# Editing a minibinder against a putative oxidoreductase

A phenylalanine on one of the target's helices offered its ring to several binder side chains at once. Nearby, a target strand paired with the binder's first strand through backbone hydrogen bonds. This was the starting site for a 68-residue minibinder against a putative oxidoreductase from Pseudomonadota.

The target, possibly a single domain of the protein: MATSNVVFITGATSGFGEAAAQVFADAGWSLVLSGRRYPRLKALQDRLVARVPVHIIELDVRDSEAVAAAVASLPADFADITTLINNAGLALSPLPAQEVGAGGLEKR

The starting binder: LREESMDFLIFGKNTPEERARLRKEALSLILFMLKNMPGEPEIGPPEWSSKYQAVVGHATVYIPDPNN

Structure prediction before any mutation:
């Protein structure tokens, strides 16, 4: 139905994550960018937001509760995550597959 | 050079048609990143994971570290 592409990038302020954000923005994806350094996230958002929707989250992926809260708090336009780029080493095993970031899914 | 690993997941439905489509999308994403990302990433074949309801890929990238 909806075919919008939303990518969630952890570690978006590192070189690889920042380059990934640029690449997906060039492809027209909406971006959820997370990292530990808010000023760098904001700078990256400012460069890309005129081209695609961009949401940023100051987030330490080692803090499982903060990750869950951040995902649950995503604006509706960003909630249906179709792709995760796990550049920051987010632990996937503790998180429900597919249900974590997309649409605030009822994981379990 | 600094070695970094990343995973990417492309979420979808667990049907034969979707799994095949998601694998092609994952390969296209990999090639797109290889073309545009710094370094010379080594990327394994993307595989469907019923655990994550996603096609999962893994990449190892080598990134210059001297500037930060």
């Amino acid at each position: 139905m909806a075919t919008s592409n939303v990518v969630f990038i952890t570690g978006a302020t590192s070189g690889f994550g920042e380059a990934a954000a640029q690449v997906f923005a060039d492809a027209g994806w909406s971006l959820v960018l997370s990292g530990r350094r808010y000023p760098r996230l904001k700078a990256l958002q400012d460069r890309l937001v005129a081209r695609v929707p961009v949401h940023i989250i100051e987030l330490d992926v080692r803090d499982s509760e903060a990750v869950a809260a951040a995902v649950a708090s995503l604006p509706a336009d960003f909630a249906d995550i179709t792709t995760l780029i796990n550049n920051a080493g987010l632990a996937l095993s503790p998180l429900p597959a597919q249900e974590v970031g997309a649409g605030g899914l009822e994981k379990r | 050079l600094r070695e970094e690993s990343m995973d990417f997941l492309i979420f979808g439905k667990n049907t034969p048609e979707e799994r095949a489509r998601l694998r092609k999308e994952a390969l296209s994403l990999i090639l797109f990143m290889l073309k545009n990302m710094p370094g010379e990433p080594e990327i394994g074949p993307p595989e469907w994971s019923s655990k994550y309801q996603a096609v999962v890929g893994h990449a190892t990238v080598y990134i210059p570290d001297p500037n930060n």

All structures and outcomes here were computed rather than measured, and real binding may differ. Each design was made from, and compared with, the best one so far, called the reference.

1. Per the model, M6K with F8P probably impaired recognition of the target severely. In the binder's first strand, M6 had rested against target F16 and I85, while F8 grazed L84 and I85. The variant could not be placed reliably. Lysine brings charge to a greasy contact and proline tends to disrupt strands, so either could have been responsible.

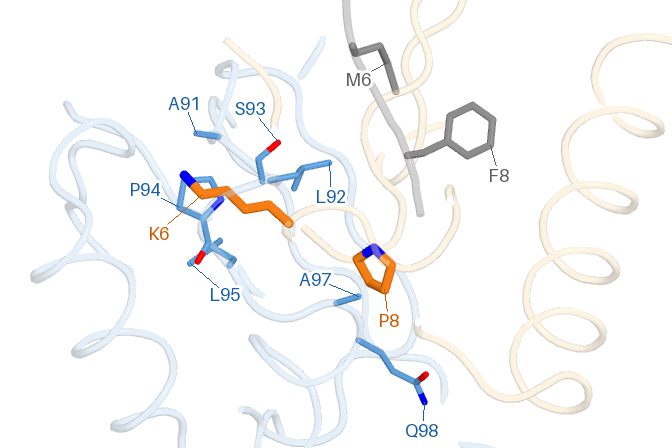
M6K and F8P overlaid on the reference pose near target L92, P94 and A97, with old side chains gray, new ones orange and target residues blue. Throughout, dashed lines are the polar contacts of just the one model drawn; some don't hold up in repeat predictions, and the text doesn't count them.

2. With N36E and K51R, the binder was predicted to bind far worse. N36, in its first helix, had made no consistent contact, and K51, in a loop, only brushed target S93. No dependable pose emerged, and those sparse contacts did not explain so large a loss.

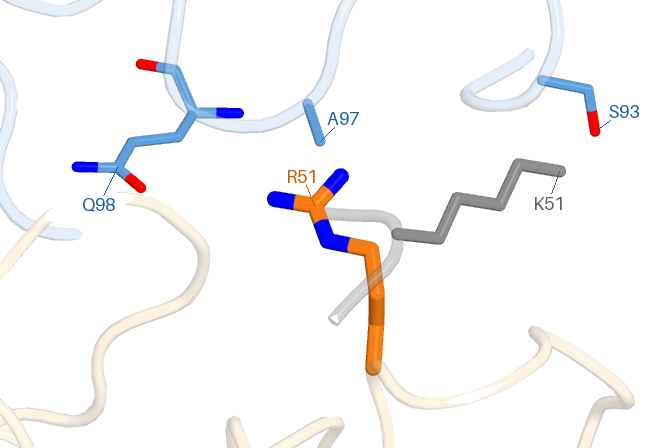
K51R overlaid on the reference pose, with target S93, A97 and Q98.

3. The F11Y and Y52I mutant was classed as strongly reducing predicted affinity. Binder F11 had nestled among target I81, T82, T83, L84 and Q98, its backbone hydrogen-bonded to T82, while binder Y52 lay against target L92. The new pose was uncertain. An added hydroxyl at 11 or a lost ring at 52 might each have spoiled the packing.

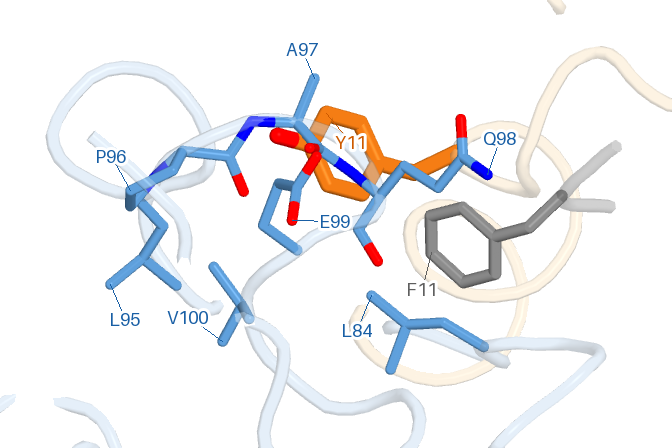
F11Y overlaid on the reference pose, with target L84, Q98 and V100.

4. In modelled binding, the L9K and Y52E variant fell far short of the reference. Binder L9 had formed a backbone hydrogen bond with target L84 and packed against L84 and L92, the leucine that binder Y52 also touched. The model found no convincing arrangement, plausibly because both edits put charge beside nonpolar side chains.

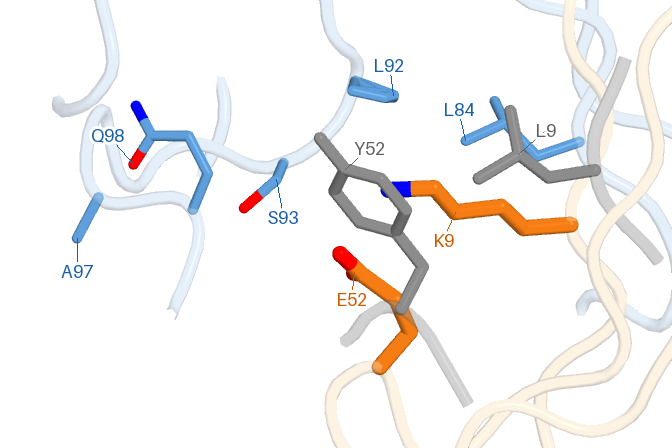
L9K and Y52E, with target L84, L92 and A97.

5. According to the model, L9Y with F11E probably did great harm to recognition. Both binder positions had hydrogen-bonded to the target strand and packed on its L84, and the variant had no trustworthy pose. Glutamate seemed a poor substitute for a well-packed ring, though its effect could not be separated from the tyrosine's.

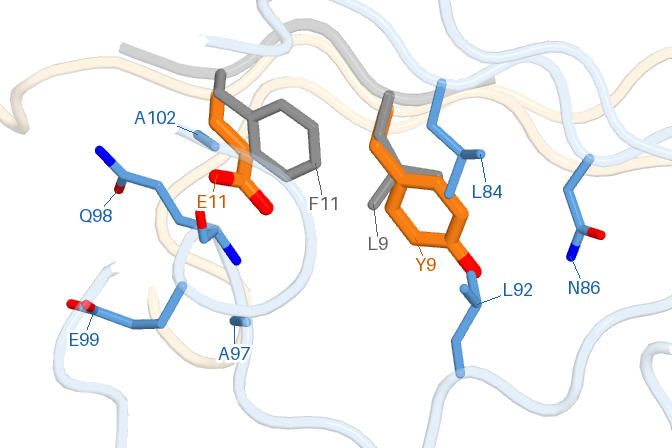
L9Y and F11E overlaid on the reference pose, with target L84, L92 and Q98.

6. With F11Y alone, the binder was expected to bind worse. The phenylalanine's fit along target I81 to L84 gave way to an uncertain placement. Tyrosine differs only by a hydroxyl, which suggested that this spot lacked either room or a partner for a polar group.

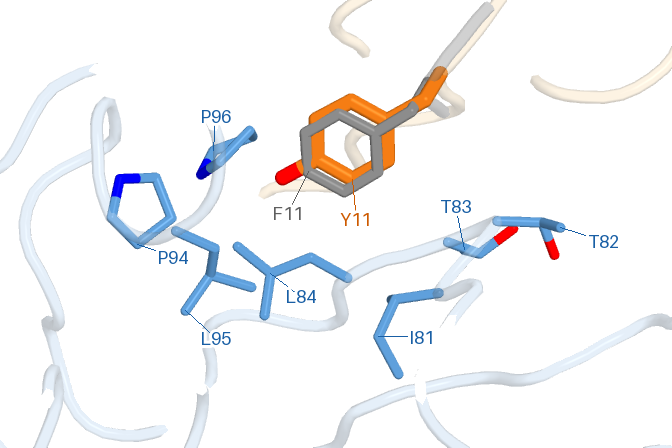
F11Y, with target I81, T82, T83 and L84.

7. The F32E mutant was classed as enhancing predicted affinity and became the reference. In the binder's first helix, glutamate packed against target V23 as phenylalanine had, and binder I30 gained a contact with target I85. Perhaps the glutamate's carbon stem was enough for V23 while its charge faced water.

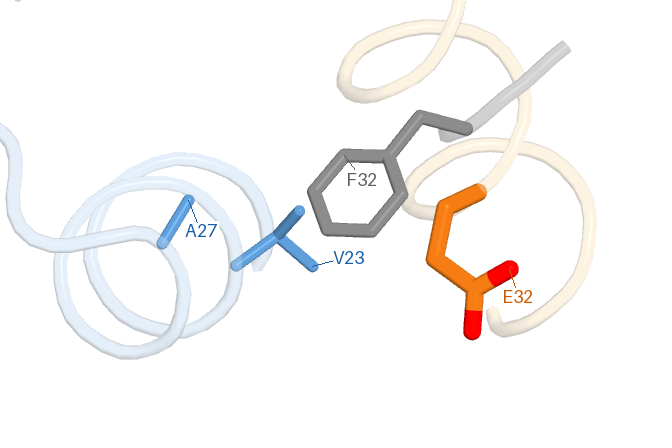
F32E, with target V23 and A27.

8. The F8V variant's computed binding trailed the new reference by a wide margin. Binder F8 had only skimmed target L84 and I85, yet with valine the model could not settle on a pose. Valine usually suits strands, so lost bulk was a possible cause, but the contacts offered little explanation.

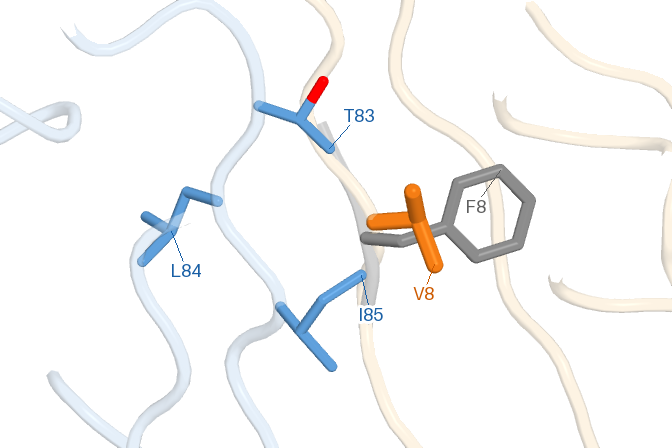
F8V, with target T83, L84 and I85.

9. Per the model, M6E probably weakened recognition sharply. In the reference, binder M6 lay against target F16 and N87, whereas the variant had no reliable placement. The likely problem was a carboxylate beside the F16 ring, where it would give up water for little in return.

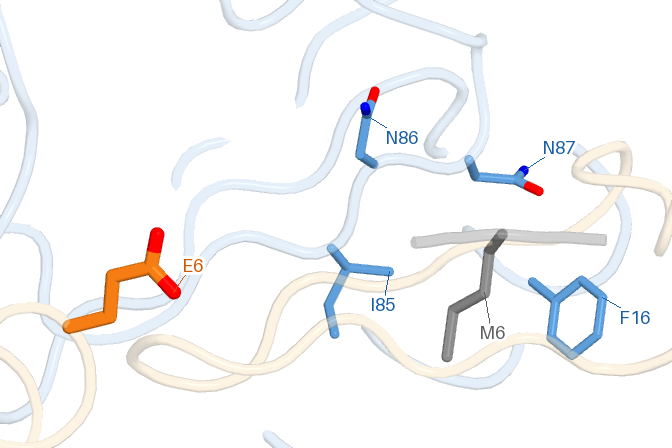
M6E overlaid on the reference pose, with target F16, I85 and N87.

10. With M6L, the binder was predicted to bind far worse. The methionine's contacts with target F16 and N87 again gave way to a doubtful pose. Being hydrophobic was apparently not enough, and branched leucine may have lacked methionine's reach and flexibility.

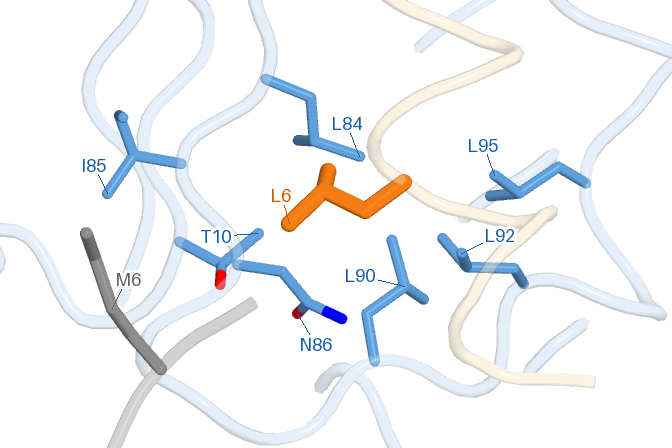
M6L overlaid on the reference pose, with target L84, I85 and N86.

11. The S5W and L9Y mutant was classed as lowering predicted affinity. Binder S5 had grazed target F16 and N87, whereas W5 leaned on G89. Binder Y9 kept the backbone bond and packing with target L84 but traded L92 for P94. The pose shifted, and binder L29 lost target V23, A27 and W29. One or both larger rings may have pushed the binder's helix out of position.

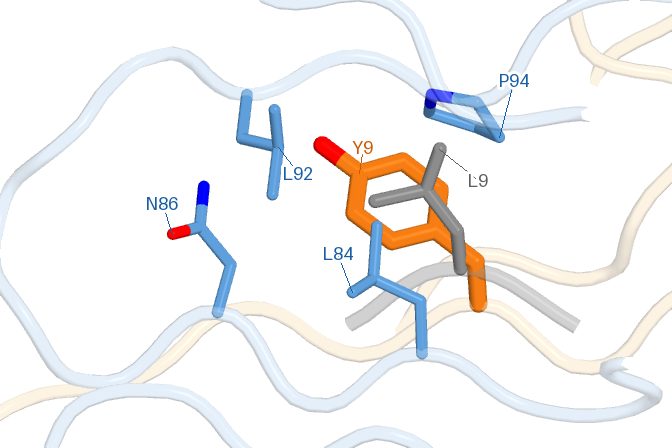
L9Y, with target L84, L92 and P94.

12. In modelled binding, the I10Q variant outperformed the reference and replaced it. Binder I10 had lightly touched target T82 and T83, and glutamine did likewise while also brushing W29. Elsewhere, binder F8 settled against target F24, T83 and I85, while binder L29 lost target V23, A27 and W29. The benefit may therefore have been indirect, through a better-seated first strand.

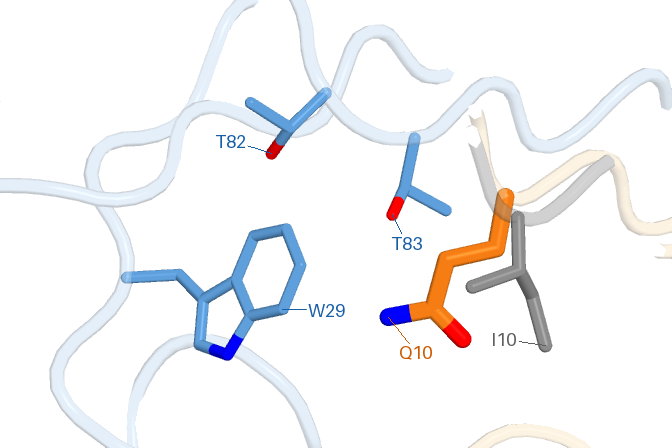
I10Q, with target W29, T82 and T83.

13. The model indicated that M6S with Q10Y probably impaired recognition greatly. Binder S6 still met target F16 and N87, and Y10 now packed against T83. Binder F8 exchanged target F24 and T83 for F16, and binder N36 lost target A19. The F8 ring may have moved toward space vacated by methionine, but neither edit was tested alone.

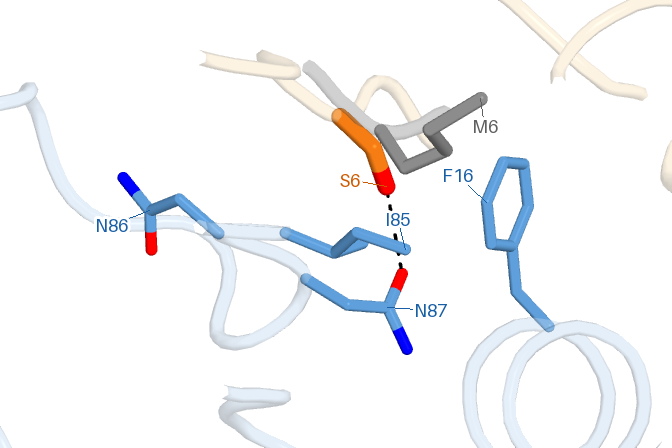
M6S, with target F16, I85 and N87.

14. With F8I and N36Y, the binder was expected to bind better, and both edits were carried forward. Binder I8 held on to target T83 and I85 but gave up F24. Binder N36 had contacted only target A19, whereas Y36 spread across A19, Q22 and V23. Binder M33 also picked up A19 as M37 lost it. Isoleucine's fit in a strand and tyrosine's wider coverage of the target helix could both have helped.

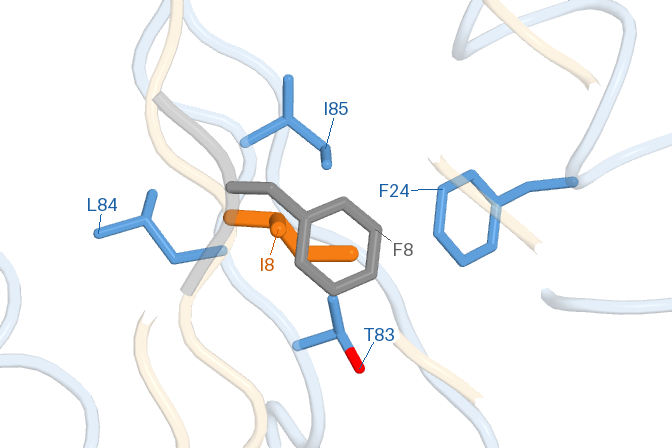
F8I, with target F24, T83 and I85.

15. The L9E mutant was classed as greatly reducing predicted affinity. Binder L9 had engaged target L84 through both backbone and side chain, and with glutamate no credible pose remained. Glutamate can make the same backbone bond, so the loss pointed to a need for nonpolar packing here.

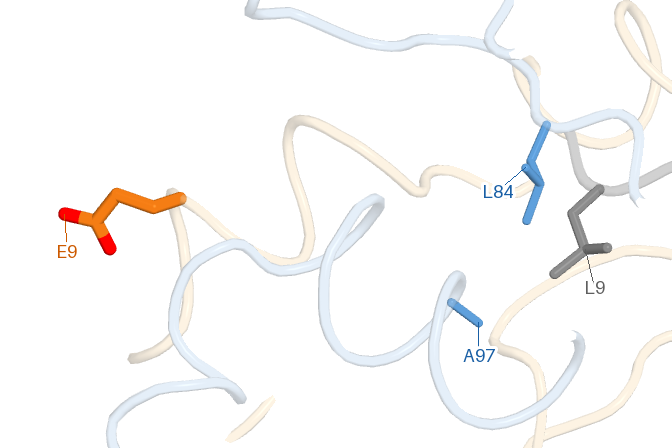
L9E overlaid on the reference pose, with target L84 and A97.

16. The I8R variant's computed binding lagged far behind the reference. Binder I8 had sat against target T83 and I85, and the variant's placement was unresolved. A long, charged arginine was presumably ill suited to this compact, largely nonpolar surface.

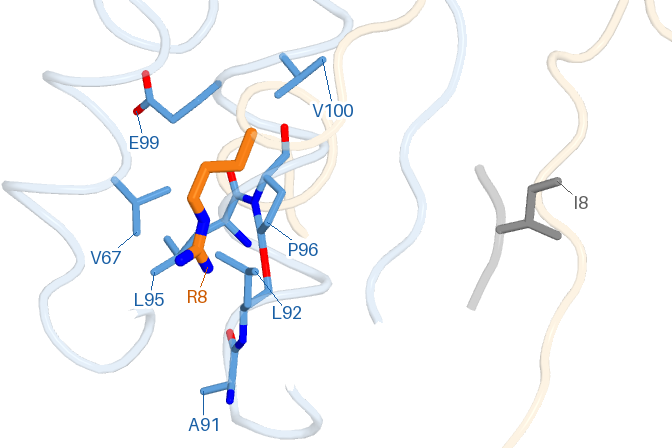
I8R overlaid on the reference pose, with target L92, L95 and E99.

17. Per the model, M37I probably impaired recognition. From a binder loop, M37 had lain across target G15 and F16. Isoleucine kept F16 but exchanged G15 for A19. The shorter, branched side chain may have been unable to reach the surface left open by the glycine.

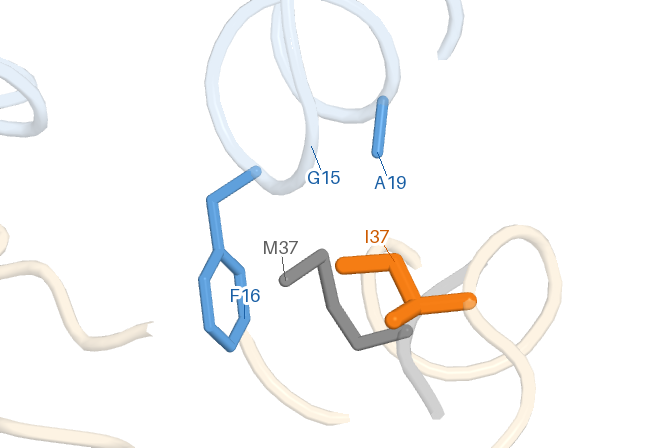
M37I, with target G15, F16 and A19.

Design 14 was the best overall, carrying F8I, I10Q, F32E and N36Y. Its predicted binding ranked far above that of the start, and its interface was modelled with confidence.

The final binder: LREESMDILQFGKNTPEERARLRKEALSLILEMLKYMPGEPEIGPPEWSSKYQAVVGHATVYIPDPNN

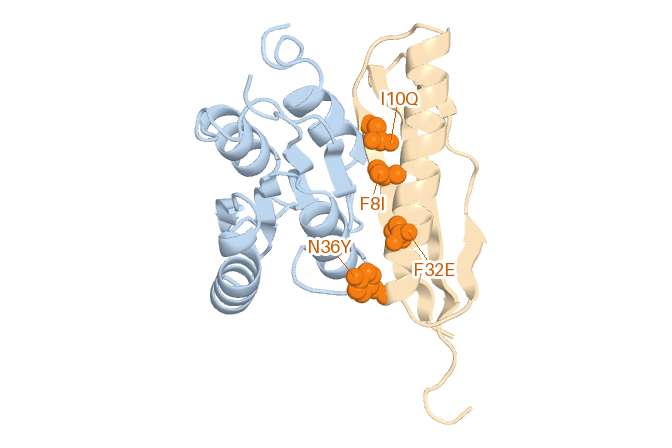
The final complex, with the target pale blue, the binder pale orange and the side chains changed by F8I, I10Q, F32E and N36Y as orange spheres.

The predictions favored a binder that paired its first strand with the target's, with backbone bonds from binder D7, L9 and F11 to target N86, L84 and T82, respectively. That strand did best with methionine at 6, isoleucine or phenylalanine at 8, leucine at 9 and phenylalanine at 11. The lightly engaged position 10 preferred polar glutamine to isoleucine.

On the target's helix, F16 was surrounded by nonpolar binder residues M6, L34, M37, A59 and V61, with flexible methionine preferred at both 6 and 37. Binder M33 and Y36 covered target A19 and V23, and binder L29 met target F24. Position 32, also beside V23, did better with glutamate than with phenylalanine.

The predictions argued against charge at binder positions 6, 8 and 9, and probably at 11. They also disfavored the seemingly mild M6L, F8V, F11Y and M37I, suggesting that this target wanted nonpolar side chains of a particular length and shape.